# A nanobody on the helices and loops of a manganese transport regulator

The surface covered by this nanobody was a patch of helices and connecting loops on the manganese transport regulator from Bacillota, with charged side chains scattered among hydrophobic ones. Nothing was tested at the bench: the structures and all effects on binding are a model's predictions.

Target sequence: MNISKEDYLKVIYELGGENDLVSNKDIAIRLDISAPSVSEMIKKLLQDGFVEHTLYQGIRLTEYGTKEAKKIRNRHLLWEFFLVEKLGYNLDEIHEEAEKLEHVTSDILEERLDRYLNYPKECPHGSKIIREE

Starting nanobody: QVQLVESGGGLVQAGGSLRLSCTASGRAVSSLVMAWFRQAPGKERDRVSAIGARVGETWYHDSVKGRFTISRDNAKNTVYLQMNSLKPEDTAVYYCAATFPYGYGEGDGYDYWGQGTQVTVSS

Computed backbone of the complex, before any changes:
């Protein structure tokens, strides 16, 4: 399974990377990959302006990176809501499905899914679906 | 459904050692991100150490580096925390926690929690 830039941004956000520094080891643990692999992707994320690096302390999302991370996270949460509420999945089955769907969701599909579901406030696990105005 | 059961807590003199165990059921520990947290009275719950799923990368809080070691025995479906050179400030309830890789991580970032085991380090 290829670990995309989107997976990294989502995980960095979930580890508090909007406001706090996140270590490469924490990212490696959450993505279940080696620390060298994380280091290679972080270089790409720095180049693309998604993260910034504080020497010897870790990385943080830029405002641009945070916006992208929230988008992917919202797609994940909307799909989890759909899988449980409309298709009857159990809570322990939805995460892996939503992980696949989030990366192939267009902006139009996300908007229409959100509308179809009547703009849910949180996913079945209780995570808030945060929408930018 | 994942269930976690901690054991191995107790009372120990400063400078001593304890080994905590966390046995999982419902899923293999090699498929889970596992962590130890601790909470002292009146304080927030803090992550002490973590171990990744299949690859097994480890992380330690600075306050325990060099003294604590997290490890895993897949055959027993158990994660351990070896605590050496214990200090009175290590006194806390220790919790085992688990989540899936690629988790969305709201709150403390872990979906499953044990009941906790008390560790008391006397001077």
């Amino acid at each position: 399974m290829n670990i995309s830039k989107e997976d990294y941004l989502k995980v960095i956000y979930e580890l508090g990377g909007e406001n706090d520094l996140v270590s490469n080891k924490d990212i490696a643990i959450r993505l279940d990959i080696s620390a060298p692999s994380v280091s290679e992707m972080i270089k790409k994320l720095l180049q693309d302006g998604f993260v910034e690096h504080t020497l010897y302390q870790g990385i943080r999302l830029t405002e641009y990176g945070t916006k992208e991370a929230k988008k992917i996270r919202n797609r994940h949460l909307l799909w989890e809501f759909f899988l449980v509420e409309k298709l009857g999945y159990n809570l322990d089955e939805i995460h892996e499905e939503a992980e696949k769907l989030e990366h192939v969701t267009s902006d139009i599909l996300e908007e229409r899914l959100d509308r179809y579901l009547n703009y849910p406030k949180e996913c079945p696990h209780g995570s808030k679906i945060i929408r930018e105005e | 459904q994942v269930q976690l059961v901690e054991s191995g807590g107790g009372l120990v003199q400063a400078g001593g050692s304890l080994r905590l165990s966390c046995t999982a059921s419902g899923r293999a520990v090699s498929s889970l991100v596992m962590a130890w947290f601790r909470q002292a009275p009146g304080k927030e719950r803090d992550r002490v150490s973590a171990i990744g799923a299949r690859v097994g990368e480890t992380w330690y809080h600075d306050s325990v580096k060099g003294r604590f070691t997290i490890s895993r025995d897949n055959a027993k479906n158990t994660v351990y925390l070896q605590m050496n050179s214990l200090k009175p400030e290590d006194t806390a309830v220790y919790y085992c926690a688990a989540t899936f890789p690629y988790g969305y991580g709201e709150g403390d970032g872990y979906d499953y929690w044990g009941q906790g085991t008390q560790v008391t380090v006397s001077s």

Numbering is sequential along each chain and follows no antibody scheme. At the outset, the binder's CDR2 lay along target residues K25 to A35, while CDR3 reached toward the target's E14, R73 and H95. Each variant was made from the running best and replaced it only if predicted to bind better.

## Variant 1

R54->G + G56->A + T58->I appeared detrimental to predicted binding. In CDR2, R54 and T58 had made backbone hydrogen bonds to the target's D32 and K25, and G56 had grazed D32. The variant could not be placed with confidence, so I could not tell which edit had disturbed the loop.

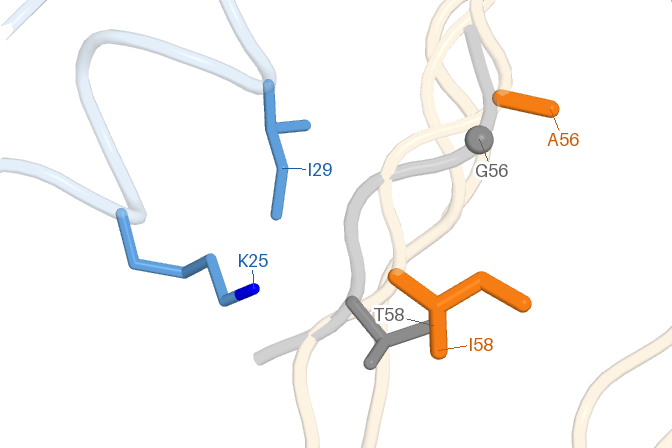
T58->I and G56->A near target K25 and I29, with old side chains gray, new ones orange and target residues blue. Dashes in these pictures mark polar contacts in a single prediction; the text follows the consensus of the predictions, so the two can differ.

## Variant 2

Relative to the running best, F100->T + Y104->F made an equivalent binder in the model. CDR3 position 100 stayed at the fringe of the target's H95. Y104 had made a backbone hydrogen bond to target E14 and packed against L77 and H125, whereas phenylalanine rested on E14 and H76. The tyrosine hydroxyl seemed dispensable.

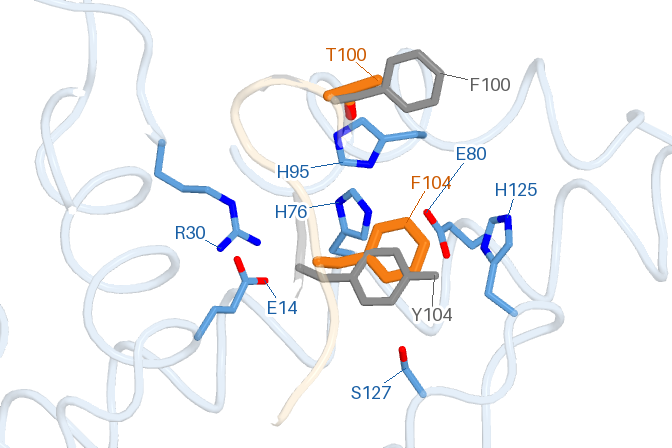
Y104->F and F100->T with target E14, H76, H95 and H125.

## Variant 3

The binder bearing V33->W + W59->H + Y102->N was predicted to stick far worse than the running best. V33 in CDR1 and W59 in CDR2 had both leaned on target I29, and Y102 in CDR3 had lain against the target's M1, I3, L31 and E99. No reliable pose emerged. Crowding at 33 or lost packing at 59 and 102 could have been responsible.

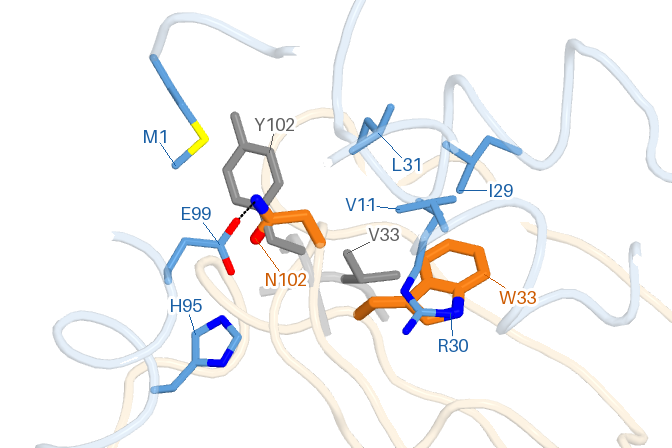
Y102->N and V33->W with target I29, L31 and E99.

## Variant 4

V55->G + T99->L greatly weakened predicted binding, leaving no convincing pose. V55 in CDR2 had packed against target D32 and I33, with a backbone hydrogen bond to D32, while T99 in CDR3 had only brushed target R30. I suspected the glycine, which removes a packing side chain and loosens the backbone.

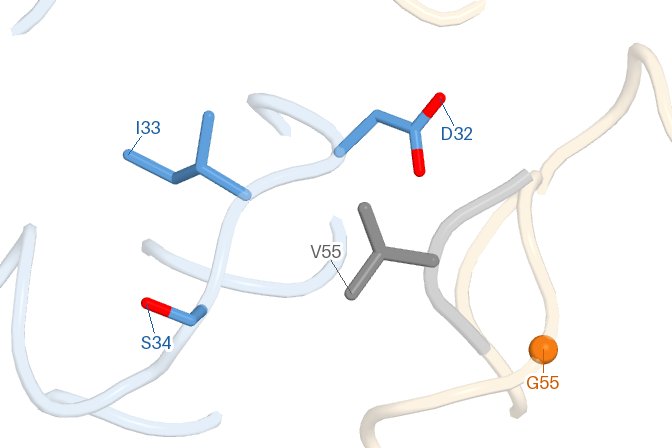
V55->G laid onto the earlier design's pose, beside target D32, I33 and S34.

## Variant 5

T58->I + F100->R yielded a binder expected to grip about as firmly as the running best. I58 gave up the backbone hydrogen bond to target K25, R100 only skimmed target D92 and H95, and the binder's A53 slipped off target D32. Since isoleucine was tolerated here, R54->G or G56->A became the likelier trouble in variant 1.

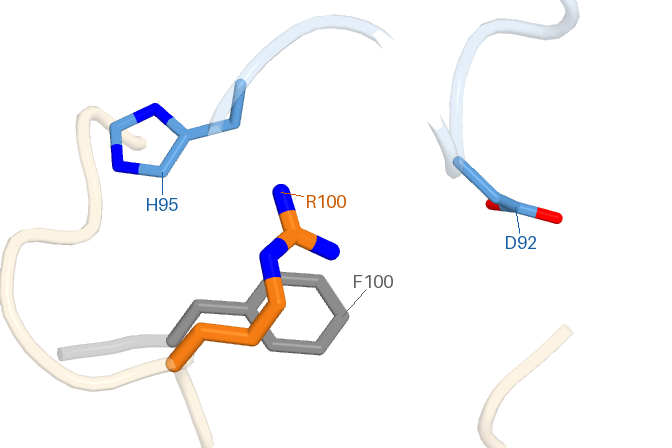
F100->R beside target D92 and H95.

## Variant 6

Y102->R + E106->I appeared beneficial to computed binding and became the running best. R102 preserved tyrosine's packing on target M1, I3 and L31 and its main-chain hydrogen bond with R30, while adding salt bridges to D7 and E99. Arginine plausibly suited this site because it carries a positive charge on a long aliphatic stem. Further along CDR3, I106 traded a salt bridge with target R73 for packing on H125 and G126. The two contributions could not be separated.

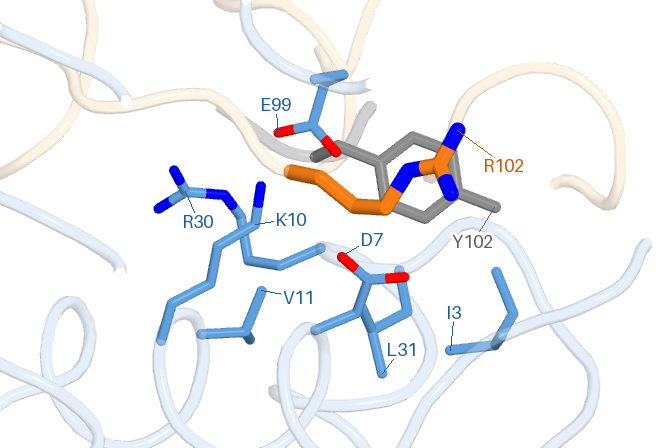
Y102->R among target I3, D7, R30, L31 and E99.

## Variant 7

Relative to the running best, R54->G + F100->Y + G109->L made a poorer binder by prediction. G54 retained the backbone hydrogen bond to target D32, Y100 still packed on H95, and L109 in CDR3 newly reached target E14 and L15. Elsewhere, however, the binder's Q1, W59 and R102 lost contacts with target D92, K25 and K10, respectively. The extra bulk at 109 may have shifted the fit.

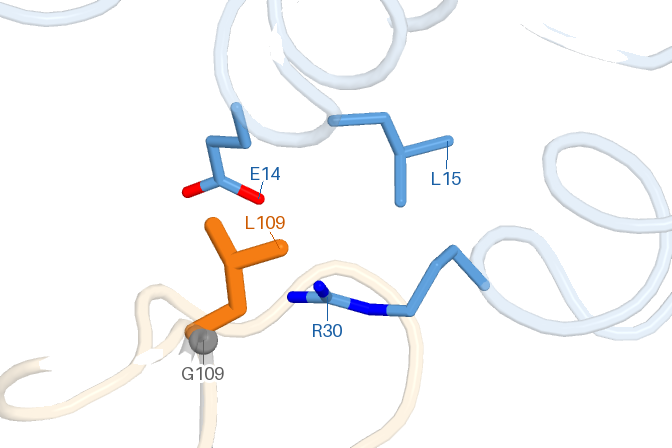
G109->L near target E14, L15 and R30.

## Variant 8

The binder bearing F100->I + R102->E stuck worse than the running best in the model. I100 packed on target H95 as phenylalanine had. E102 kept the main-chain bond with target R30, but put a negative charge beside D7 and E99, where arginine had formed salt bridges. Repulsion was the natural reading.

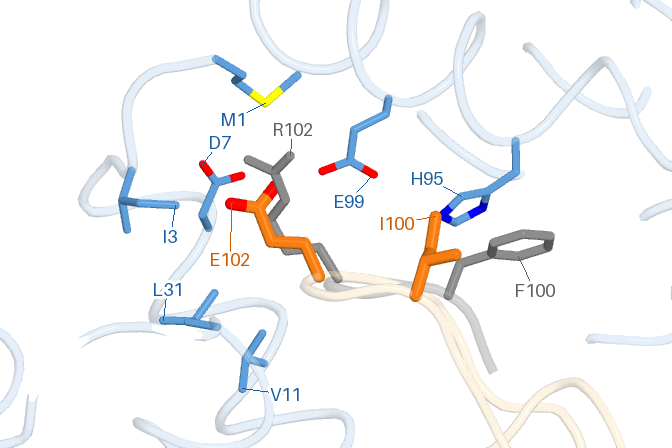
R102->E and F100->I with target D7, L31, H95 and E99.

## Variant 9

T58->N + F100->V + P101->G sharply weakened predicted binding, and the pose became uncertain. T58 had been barely in contact, and F100, which lay on target H95, had tolerated other replacements. P101 had packed on target D32 and made a backbone hydrogen bond to H95. Exchanging rigid proline for flexible glycine may have unsettled CDR3 just ahead of R102.

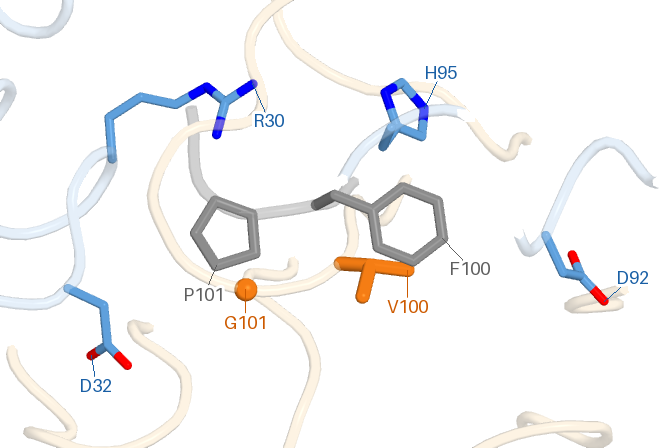
P101->G and F100->V with target R30, D32 and H95.

## Variant 10

T99->I + Y104->N yielded a binder predicted to grip more firmly, and both edits were carried forward. I99 packed against target R30, which threonine had only grazed. Y104 had spread across the target's K10, E14, R73, H76 and L77. The smaller asparagine kept L77 and hydrogen-bonded to H76, E80 and, through a backbone bond, R73, as befits an amide that both donates and accepts. The binder's G105 also gained a backbone bond to target R30. Either edit could have supplied the gain.

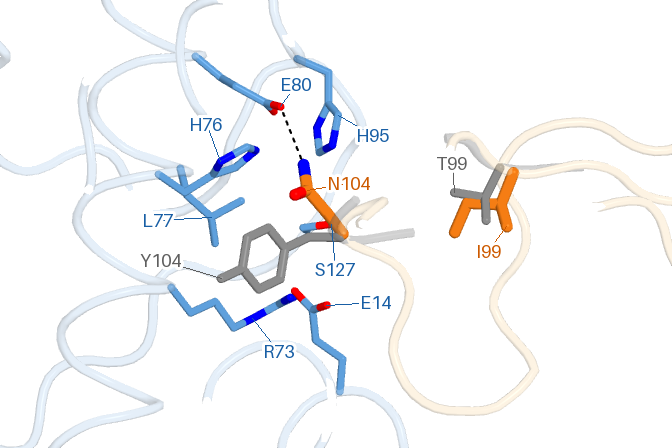
Y104->N and T99->I with target R73, H76, L77 and E80.

## Variant 11

E57->Q + F100->M appeared inconsequential for predicted binding. In CDR2, E57 had formed a salt bridge with target K25 and a hydrogen bond to the A35 backbone; neutral glutamine bonded to the target's I33 backbone instead. M100 made no lasting contact, and the binder's P101 and Y112 lost hydrogen bonds to target H95 and D92. These interactions seemed expendable.

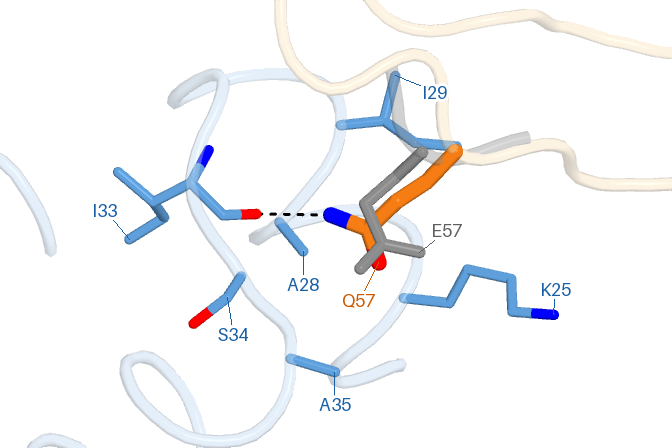
E57->Q near target K25, I33 and A35.

## Variant 12

Relative to the running best, T58->D + R102->K made an equally good binder in the prediction. D58 kept the backbone hydrogen bond to target K25 that threonine made in this background. K102 bridged to target D7 and packed on L31 and E99, though without the E99 salt bridge. A long, positive side chain seemed to matter more than arginine specifically.

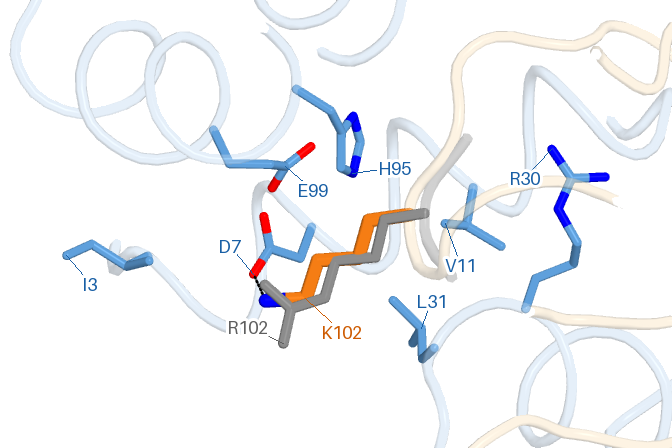
R102->K among target D7, R30, L31 and E99.

## Variant 13

The binder bearing G52->E + P101->S was expected to stick far worse than the running best, and had no trustworthy pose. G52 in CDR2 had sat just within reach of target I29, perhaps with no room for a side chain. Serine also removed the proline ring from target D32, echoing variant 9. Either change might have sufficed.

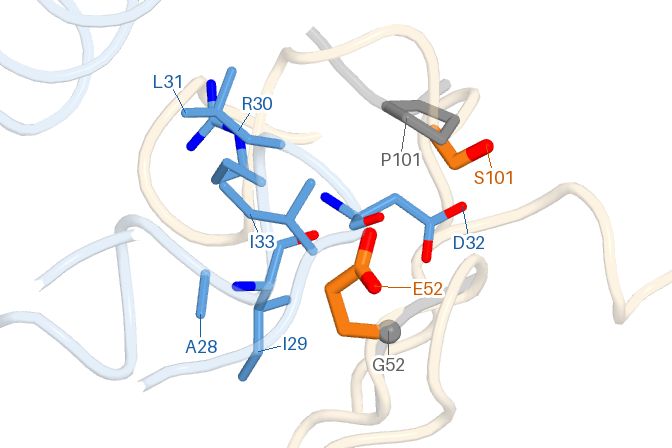
P101->S and G52->E laid onto the earlier design's pose, near target I29, R30 and D32.

## Variant 14

A28->T + E57->Q + F100->M left predicted binding essentially unchanged. The binder's position 28, in CDR1, made no steady contact as either alanine or threonine. Q57 again turned to the target's I33 backbone, and M100 just reached target H95. This was much like variant 11, so the added threonine looked neutral.

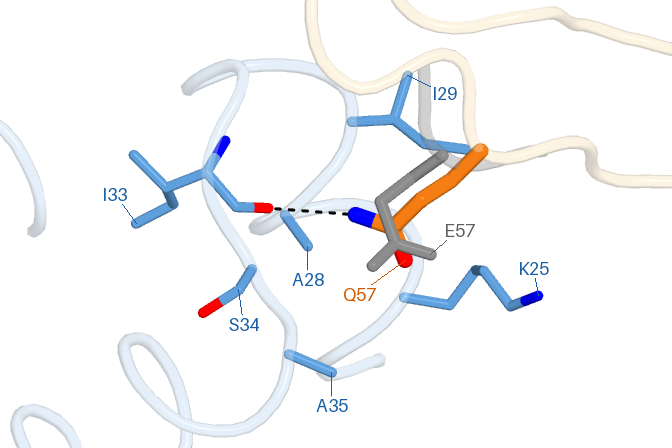
E57->Q with target K25, I33, S34 and A35.

## Variant 15

G52->R + G56->L + I106->L yielded a binder computed to grip far less firmly, with no dependable pose. I106 had packed on target E14 and R73, and leucine was a modest change. I was more suspicious of the large side chains replacing glycines next to target I29 and D32, since variants 1 and 13 had each altered one of those glycines and also lost the pose.

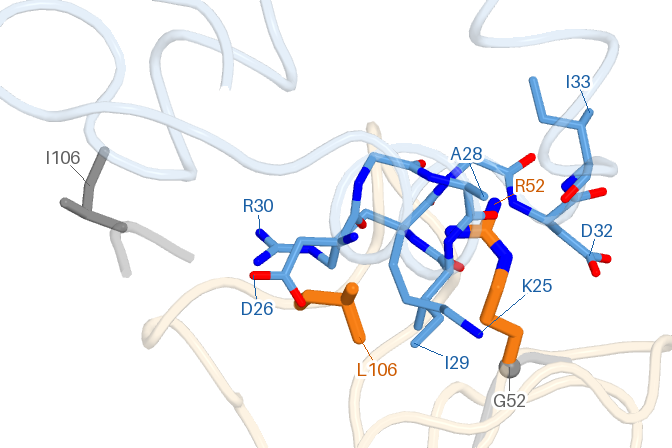
I106->L and G52->R laid onto the earlier design's pose, with target residues K25 to I33.

## Variant 16

A50->V + E57->Q + F100->M appeared beneficial to modelled binding, and this became the running best. Q57 and M100 behaved as in variant 11, which lacked only the valine, so A50->V seemed to make the difference in this background. Yet this CDR2 position only grazed target I29 before and after. The contacts did not explain the gain.

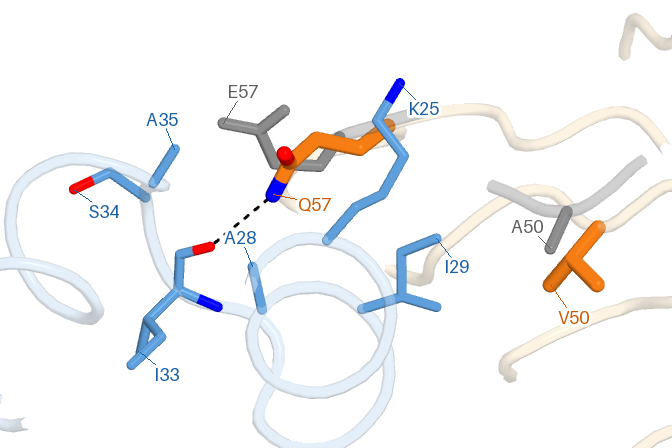
E57->Q and A50->V near target K25, I29 and I33.

## Variant 17

Relative to the running best, I99->L + R102->A made a far poorer binder in the model. L99 packed on target R30, which I99 was by then only brushing. A102 kept the main-chain bond with R30 but lost the salt bridges to target D7 and E99 and the packing on L31. The binder's P101 and N104 shed contacts too, suggesting that the arginine had anchored the surrounding loop.

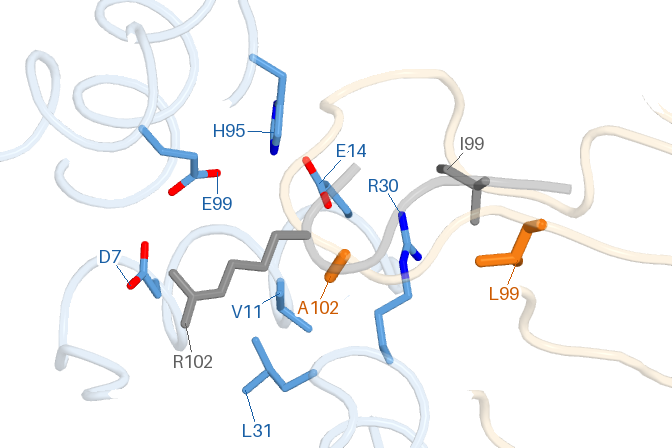
R102->A and I99->L with target D7, R30, L31 and E99.

## Variant 18

The binder bearing Q57->L + N104->Y was predicted to stick about as well as the running best. L57 exchanged the hydrogen bond to target I33 for packing on the target's A28 and I29. Y104 replaced asparagine's hydrogen bonds with packing on target K10, E14, R73 and H76, while the binder's I106 lost its hold on E14 and R73. Packing apparently could stand in for polar contacts, which cautioned against crediting asparagine alone for variant 10.

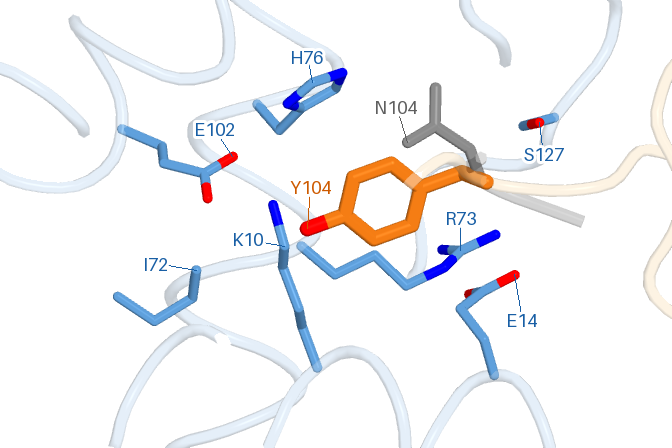
N104->Y among target K10, E14, R73 and H76.

## What the target wants from a binder

The best design was variant 16, carrying A50->V + E57->Q + T99->I + F100->M + Y102->R + Y104->N + E106->I. It was predicted to bind far better than the starting nanobody, with moderate confidence in the modelled interface.

Final nanobody: QVQLVESGGGLVQAGGSLRLSCTASGRAVSSLVMAWFRQAPGKERDRVSVIGARVGQTWYHDSVKGRFTISRDNAKNTVYLQMNSLKPEDTAVYYCAAIMPRGNGIGDGYDYWGQGTQVTVSS

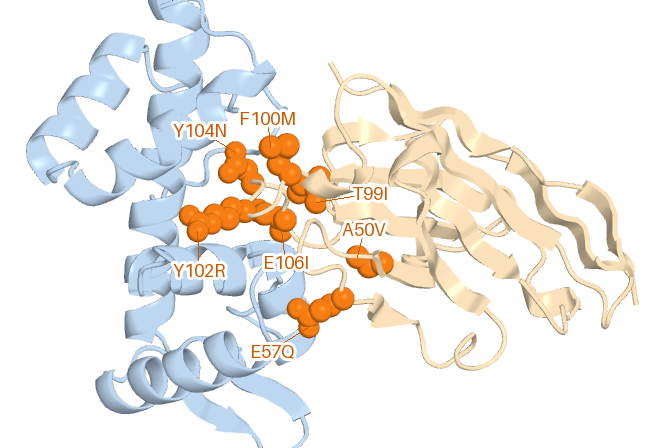
The whole final complex, with the target pale blue, the binder pale orange and side chains that differ from the start as orange spheres.

Most clearly, the predictions favored a long, positive side chain at binder position 102, lying along target L31 and reaching the acidic D7 and E99. Arginine or lysine served, whereas variants with glutamate, alanine or asparagine fared worse. Nearby, they favored keeping P101 against target D32. Isoleucines at binder positions 99 and 106 came with gains, though neither was tested alone. Position 104 accepted either an amide or an aromatic ring near target H76.

Along the target's K25 to I33 stretch, the predictions favored valine at binder position 50 and keeping V33, V55 and W59 for packing. Binder positions 57, 58 and 100 were permissive. The changes to avoid, inferred from variants with several edits, were side chains in place of the binder's G52 or G56, loss of P101 or V55, and above all a short or acidic residue at 102.